# Tracing swaps in a nanobody against a tomato LOB domain protein

The target was a LOB domain-containing protein from Solanum subgen. Lycopersicon.

Target sequence: MNDAGARGKCATCKYQRKRCQENCPLAQFFPSNKFEDFQNVSRLYKVSTIIEMLNTVADNEKMAKMVETLILEAKIRSENPVYGSIAIQNKLKLQIEETMKEIDLVRKTTDYFKEL

Starting nanobody, numbered sequentially rather than by an antibody scheme: QVQLQESGGGLVQPGGSLRLSCAASGDTSSQNKVGWYRQAPGHQRELVAVKTITGDTTYTESVKGRFTISRDNARKMVYLQMNSLKPEDTAVYYCNAWIIIKDGGSDTLYQYWGQGTQVTVSS

Folding the sequences together gives this model.
């Protein structure tokens, strides 16, 4: 299997300490310059779960939106696990509410796998 | 290793039909996202049809109602039935699969492509 060559490891393969092969689909969603973002997401979801989520979505645009949503959720949780002021809480509540609407679609897909 | 091989392409008149087949070989039991893409000269490869692991299908707008993706998991085959073909459907059609391979005690996702089969719709 060909490796990634000059592209280098994507963030996911770097995190897993694996060879990143040329046909790695995660490279388009978690390129090497998104390593911190991937670390944040991996604190919430196992890599296998992230892979399964992406595998259930047909459209590249929807996959990119799912990844953006996961990154945002993970960043919010990483930077602000406890809200100390009402002003900060209110700003973050609005962002979380918008993000949660988008994540609800992803979780309906995940709930399908739990019923299996 | 997984290999994908397309067949069924050819020359057909407008309004005609073709059925593309994609045979998967290799050492995986995964239930996978499978699909068909196409690339015309001077254009980027574009999605035609995808069938997800949950059975949901997505088609690019220009082929809805005319093309149908299906698969036979027992035979490791993916199909694209193409009806009411138009000259703008002329392209190389590629089979695509996202396949989970267990390697070293963890899952790895790979994307595989076939070699392509030419479809030409010409009067």
């Amino acid at each position: 299997m060909n490796d990634a060559g000059a592209r280098g490891k994507c963030a996911t393969c770097k995190y897993q300490r694996k060879r990143c092969q040329e046909n790695c689909p995660l490279a388009q969603f978690f390129p090497s310059n998104k390593f911190e973002d991937f670390q944040n997401v991996s604190r919430l979801y196992k890599v296998s779960t992230i892979i399964e989520m992406l595998n259930t979505v047909a459209d590249n645009e929807k996959m990119a939106k799912m990844v953006e949503t996961l990154i945002l959720e993970a960043k919010i949780r990483s930077e602000n696990p406890v809200y100390g002021s009402i002003a900060i809480q209110n700003k973050l509540k609005l962002q979380i509410e918008e993000t949660m609407k988008e994540i609800d679609l992803v979780r309906k897909t995940t709930d399908y796998f739990k019923e299996l | 290793q997984v290999q994908l091989q397309e067949s069924g392409g050819g020359l057909v008149q407008p309004g005609g039909s073709l059925r593309l087949s994609c045979a998967a070989s290799g050492d995986t039991s995964s239930q996978n996202k499978v699909g068909w893409y196409r690339q015309a000269p001077g254009h980027q490869r574009e999605l035609v049809a995808v069938k997800t692991i949950t059975g949901d299908t997505t088609y690019t707008e220009s082929v809805k109602g005319r093309f149908t993706i299906s698969r036979d998991n027992a035979r490791k085959m993916v199909y694209l039935q193409m009806n009411s073909l138009k000259p703008e459907d002329t392209a190389v059609y590629y089979c695509n699969a996202w396949i989970i391979i267990k390697d070293g005690g963890s899952d790895t996702l790979y994307q595989y492509w076939g070699q392509g089969t030419q479809v030409t719709v010409s009067s």

All structures and binding effects here were computed, and only experiments could confirm them.

## 1. Positions 100 and 112

This mutant combined two swaps in the binder's CDR3: I to D at position 100 and Y to H at position 112. I100 had rested against target I51, while Y112 only grazed target M1 and N23.

Predicted engagement faded, and no reliable pose emerged. A charge beside the greasy I51 may have been costly, but the swaps were not tested separately.

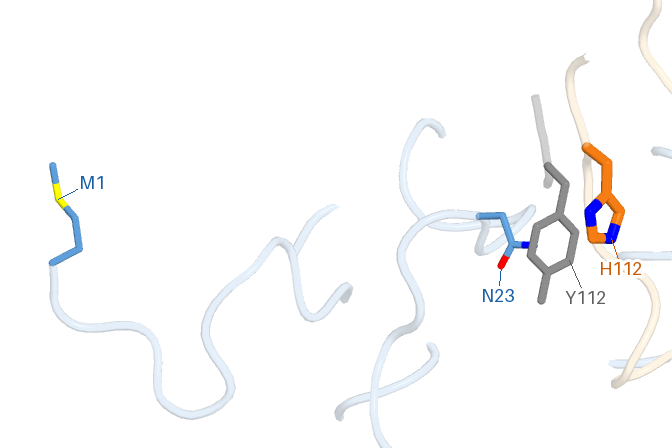
Y to H at position 112 near target M1 and N23, with the old side chain gray, the new one orange and target residues blue. Each close-up shows one of several predicted models, with close polar atoms joined by dashes; only those that persist from model to model count as bonds in the text.

## 2. Position 108

The swap was T to N at position 108 in CDR3, where threonine had hydrogen-bonded to target K18.

Modelled binding moved neither up nor down. Asparagine can also accept a hydrogen bond from lysine, though the pose was too uncertain to show one.

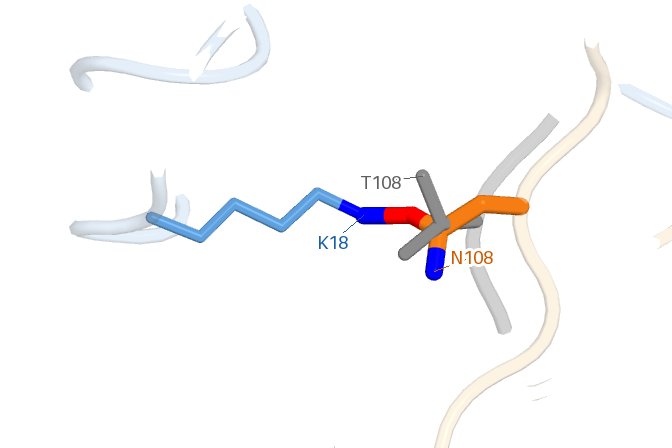
T to N at position 108, beside target K18.

## 3. Position 32

In CDR1, N to Y at position 32 replaced a residue that brushed target N55.

The predicted interaction was weakened. The ring may have been too bulky, although there was no dependable pose to check.

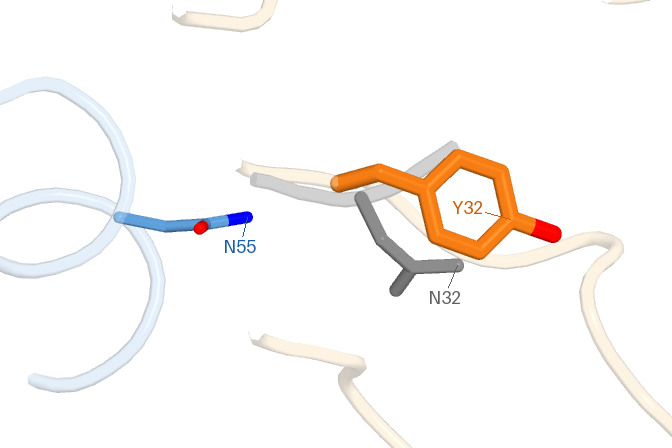
N to Y at position 32, near target N55.

## 4. Position 111

Next came Q to Y at position 111 in CDR3. Glutamine had leaned on target P25, and its backbone had hydrogen-bonded to target N23.

This mutant appeared to match the current lead in predicted binding. Tyrosine lay against target N23, C24 and P25, perhaps making up in packing for the lost hydrogen bonding.

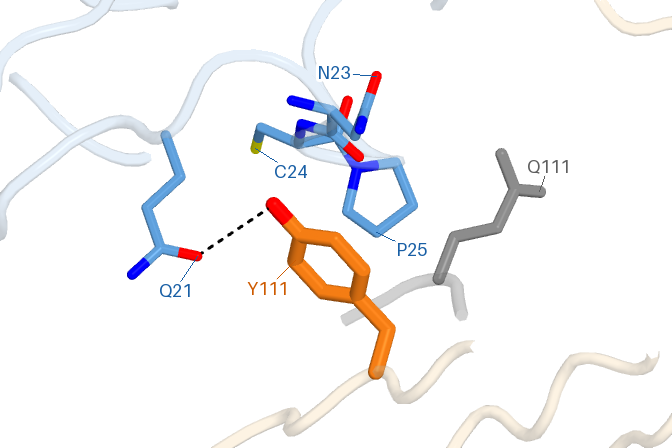
Q to Y at position 111, with target Q21, N23, C24 and P25.

## 5. Positions 31 and 50

This mutant paired Q to W at position 31 (CDR1) with V to I at position 50 (CDR2). Q31 had skimmed target N55, and V50 had sat against target A58.

The target was expected to be bound less well than by the current lead. Both swaps added bulk, but with no trustworthy pose, neither could be singled out.

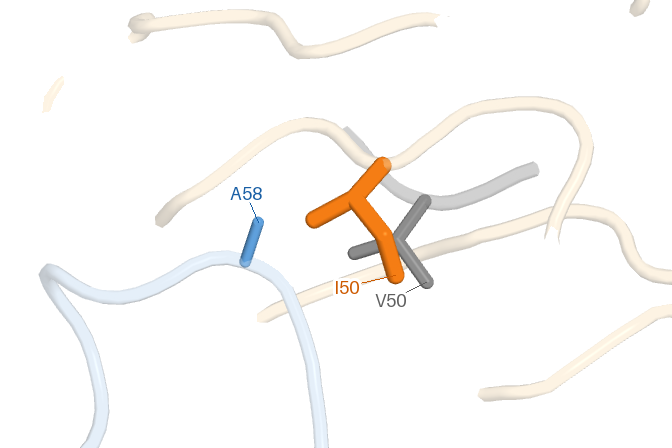
V to I at position 50, beside target A58.

## 6. Position 58

In CDR2, T to S at position 58 removed a methyl group from a residue in faint contact with target A58.

Predicted engagement intensified, making this the current lead. Serine settled against A58, perhaps by fitting closer, although binder Y110 and Q111 lost some contact with target N23.

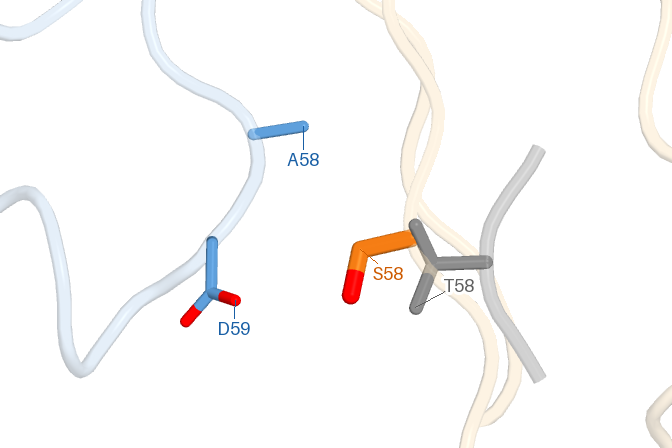
T to S at position 58, with target A58 and D59.

## 7. Position 100

The swap I to Y at position 100 replaced the side chain nestled against target I51.

Modelled binding moved downward, and the mutant could not be placed with confidence. A large ring probably suited this spot less than a compact aliphatic group.

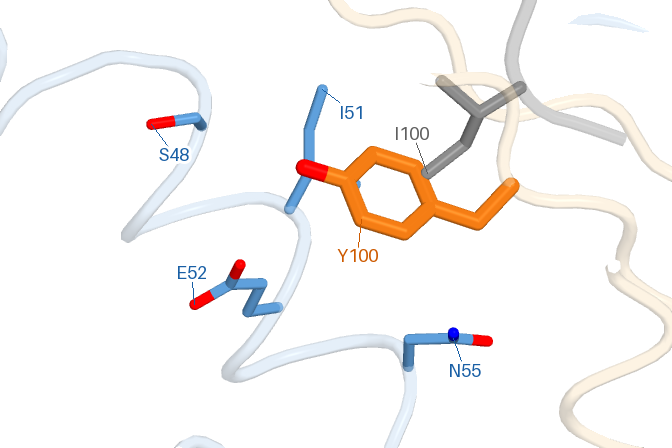
I to Y at position 100, with target S48, I51, E52 and N55.

## 8. Position 106

In CDR3, S to I at position 106 removed a hydroxyl from a residue hydrogen-bonded to target K18.

The predicted interaction was preserved. Isoleucine lay along K18, and binder Y112 gained contact with target M1. That packing may have offset the hydrogen bonds to K18 lost here and at binder D107 and T108.

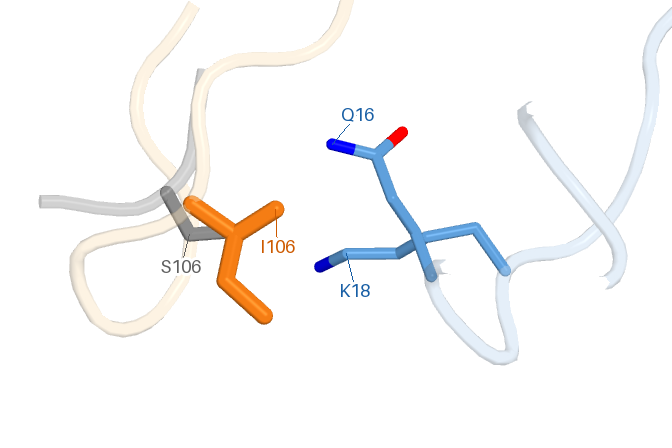
S to I at position 106, with target Q16 and K18.

## 9. Position 108

Here T to S at position 108 trimmed another hydrogen-bonding partner of target K18.

The mutant was predicted to outbind the current lead and replaced it. Serine kept the bond, and binder T54 gained contact with target T56. Shedding the methyl group may have let the binder settle more comfortably.

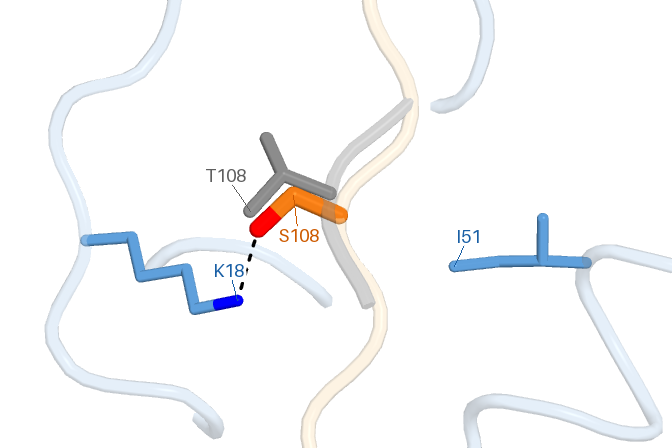
T to S at position 108, with target K18 and I51.

## 10. Position 106

S to I at position 106 was tried again, now alongside S108. The backbone of S106 had hydrogen-bonded to target K18.

The target was expected to be bound as well as by the current lead. Isoleucine only brushed target Q16, and binder S108 lost its bond to K18. The contacts did not explain why this cost so little.

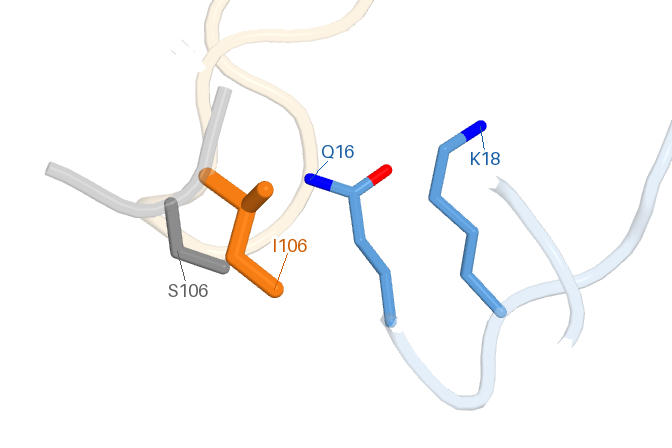
S to I at position 106, near target Q16 and K18.

## 11. Position 58

S to T at position 58 restored the original residue where serine had rested on target A58.

Predicted engagement remained steady, and the current lead kept serine. Threonine also lay against A58, while binder T54 lost contact with target T56. Serine's earlier advantage thus seemed to depend on the surrounding sequence.

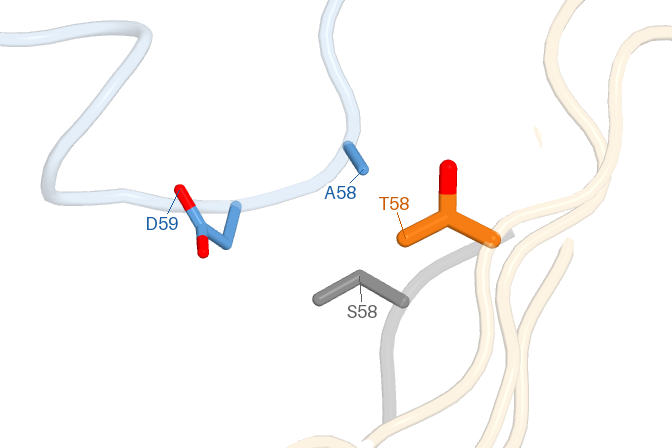
S to T at position 58, with target A58 and D59.

## 12. Position 107

The swap was D to Y at position 107 in CDR3. Aspartate had touched target S48 and hydrogen-bonded through its backbone to target Q16 and K18.

Modelled binding moved downward. Tyrosine kept those contacts, but binder S58 came away from target A58. Losing negative charge near K18 may have mattered, or the ring may have shifted the binder.

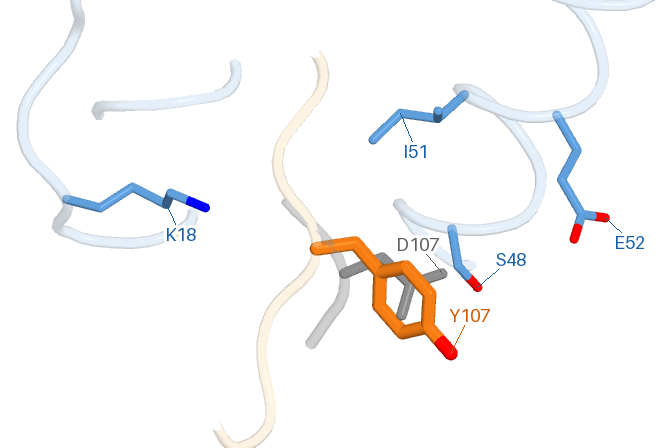
D to Y at position 107, with target K18, S48, I51 and E52.

## 13. Position 108

S to Q at position 108 lengthened a side chain that hydrogen-bonded to target K18.

The predicted interaction was weakened. Glutamine touched K18 without bonding, and binder I53 and T54 lost their hold on the target's N55–T56 stretch. Since serine, threonine and asparagine had all been tolerated, glutamine was probably too long.

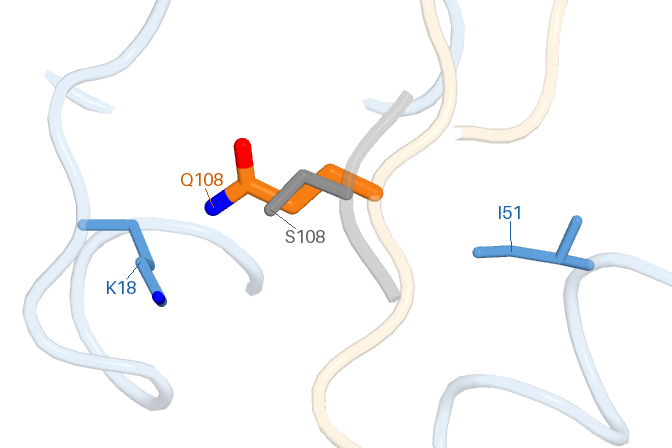
S to Q at position 108, with target K18 and I51.

## 14. Position 111

This mutant carried Q to S at position 111. Glutamine had contacted target P25 and hydrogen-bonded to the backbone of target N23.

It was predicted to outbind the current lead and was carried forward. Serine stayed against P25, and its backbone bonded to target Q21. In CDR2, I53 and T54 let go of the N55–T56 stretch, while D56 met target A58 and hydrogen-bonded to its backbone. The smaller residue may have allowed a better seating.

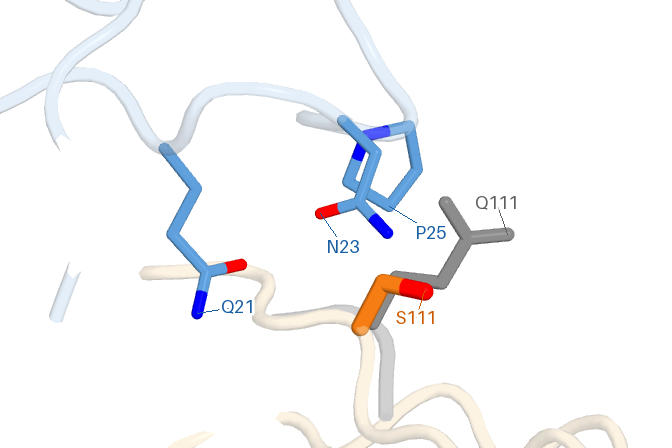
Q to S at position 111, with target Q21, N23 and P25.

## 15. Position 53

In CDR2, I to R at position 53 replaced a residue that by then had no consistent target contact.

The target was expected to be bound less well than by the current lead. Arginine formed a salt bridge with target E52, and binder W98 and S111 gained contacts, but binder D56 left target A58. An exposed salt bridge often yields little, and this one may have pulled CDR2 out of place.

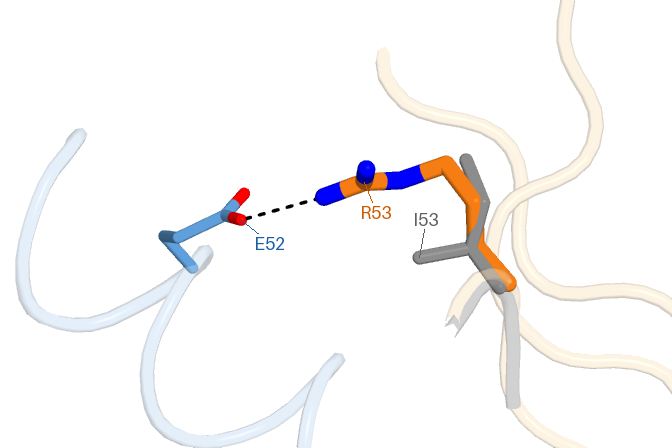
I to R at position 53 near target E52, with the old binder laid onto the new pose.

## 16. Position 111

The swap was S to R at position 111, where serine had touched target P25 and bonded through its backbone to target Q21.

Predicted engagement faded sharply. Arginine kept P25 and paired backbones with target N23. Despite some gains elsewhere, binder D56 lost target A58 and binder W98 lost target L54. Because bulky tyrosine had been tolerated earlier, positive charge was a likelier cause than size alone.

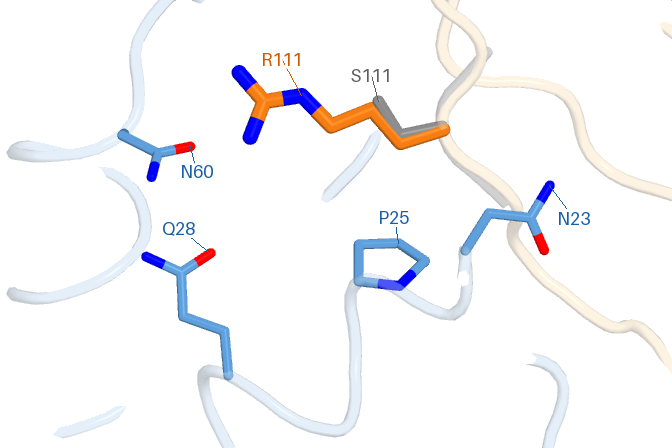
S to R at position 111 with target N23, P25, Q28 and N60, the old binder laid onto the new pose.

## 17. Positions 32 and 52

This mutant combined N to R at position 32 with T to D at position 52. N32 had rested on target N55, and T52, in CDR2, had lain along target N55 through A58.

Modelled binding moved steeply downward, leaving no credible pose. Burying aspartate against that uncharged stretch could have been costly, as could arginine's bulk.

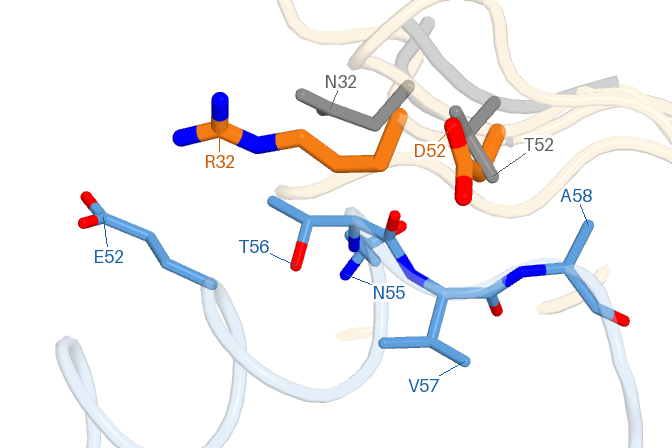
T to D at position 52 and N to R at position 32, laid onto the earlier design's pose, with target E52, N55, T56, V57 and A58.

## 18. Positions 32 and 106

Here N to D at position 32 accompanied S to D at position 106. N32 had contacted target N55, while S106 had hydrogen-bonded to target K18 through backbone and side chain.

The predicted interaction was strengthened, and this became the current lead. D32 only grazed N55, whereas D106 kept the backbone bond, formed a salt bridge with K18 and hydrogen-bonded to target Q16. Binder W98 traded target L54 for M63, and Y112 reached target M1. Charge pairing was a plausible explanation, but neither swap was tested alone.

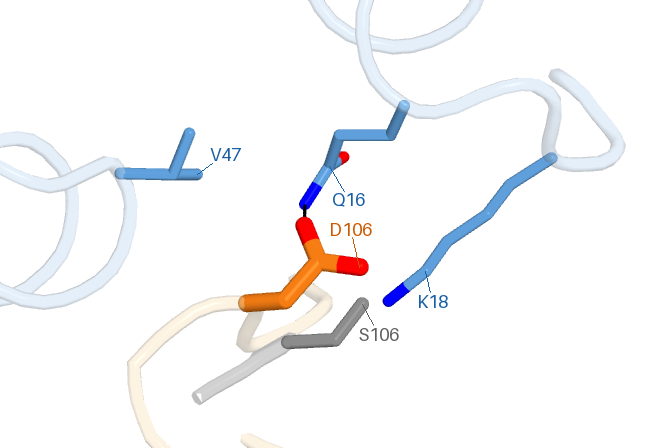
S to D at position 106, with target Q16, K18 and V47.

## 19. Position 100

I to Y at position 100 was tested in this newer background, where isoleucine still sat against target I51.

The mutant was predicted to underperform the current lead by a wide margin, again without a reliable pose. The repeat suggested little room for a ring here.

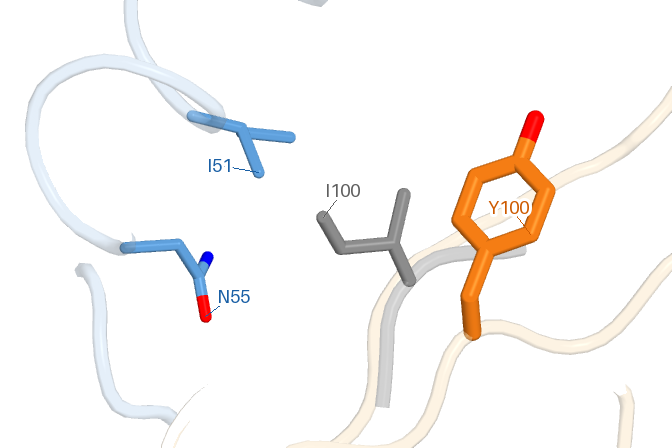
I to Y at position 100, laid onto the earlier design's pose, with target I51 and N55.

## What this target wants from a binder

The best design was mutant 18, which carried D32, S58, D106, S108 and S111. It had a confidently modelled interface and was predicted to bind far better than the start.

Final sequence: QVQLQESGGGLVQPGGSLRLSCAASGDTSSQDKVGWYRQAPGHQRELVAVKTITGDTSYTESVKGRFTISRDNARKMVYLQMNSLKPEDTAVYYCNAWIIIKDGGDDSLYSYWGQGTQVTVSS

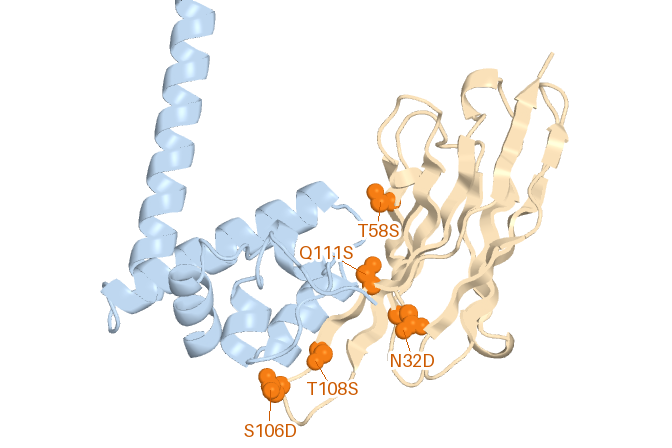
The whole final complex, with the target pale blue, the binder pale orange and side chains that differ from the start as orange spheres.

The predictions favored short polar or acidic side chains at binder positions 106 to 108, facing target Q16 and K18. They also favored compact, aliphatic I100 against target I51, and serine at 111 against target P25. Binder W98 and L109 supplied further hydrophobic packing around P25, and K102 paired with target E52, though these were never varied.

Along target L54 to D59, binder K33 and D56 hydrogen-bonded to the backbone, while small, uncharged V50, T52 and S58 fitted around A58. Either serine or threonine served at 58 once S108 was present.

The predictions argued against tyrosine at binder positions 32, 100 and 107, glutamine at 108, and arginine at 53 or 111. Aspartate at 52 or 100 was also suspect, though each was tested only alongside another swap. A new contact was no guarantee of a predicted gain, especially when CDR2 lost its hold on target A58.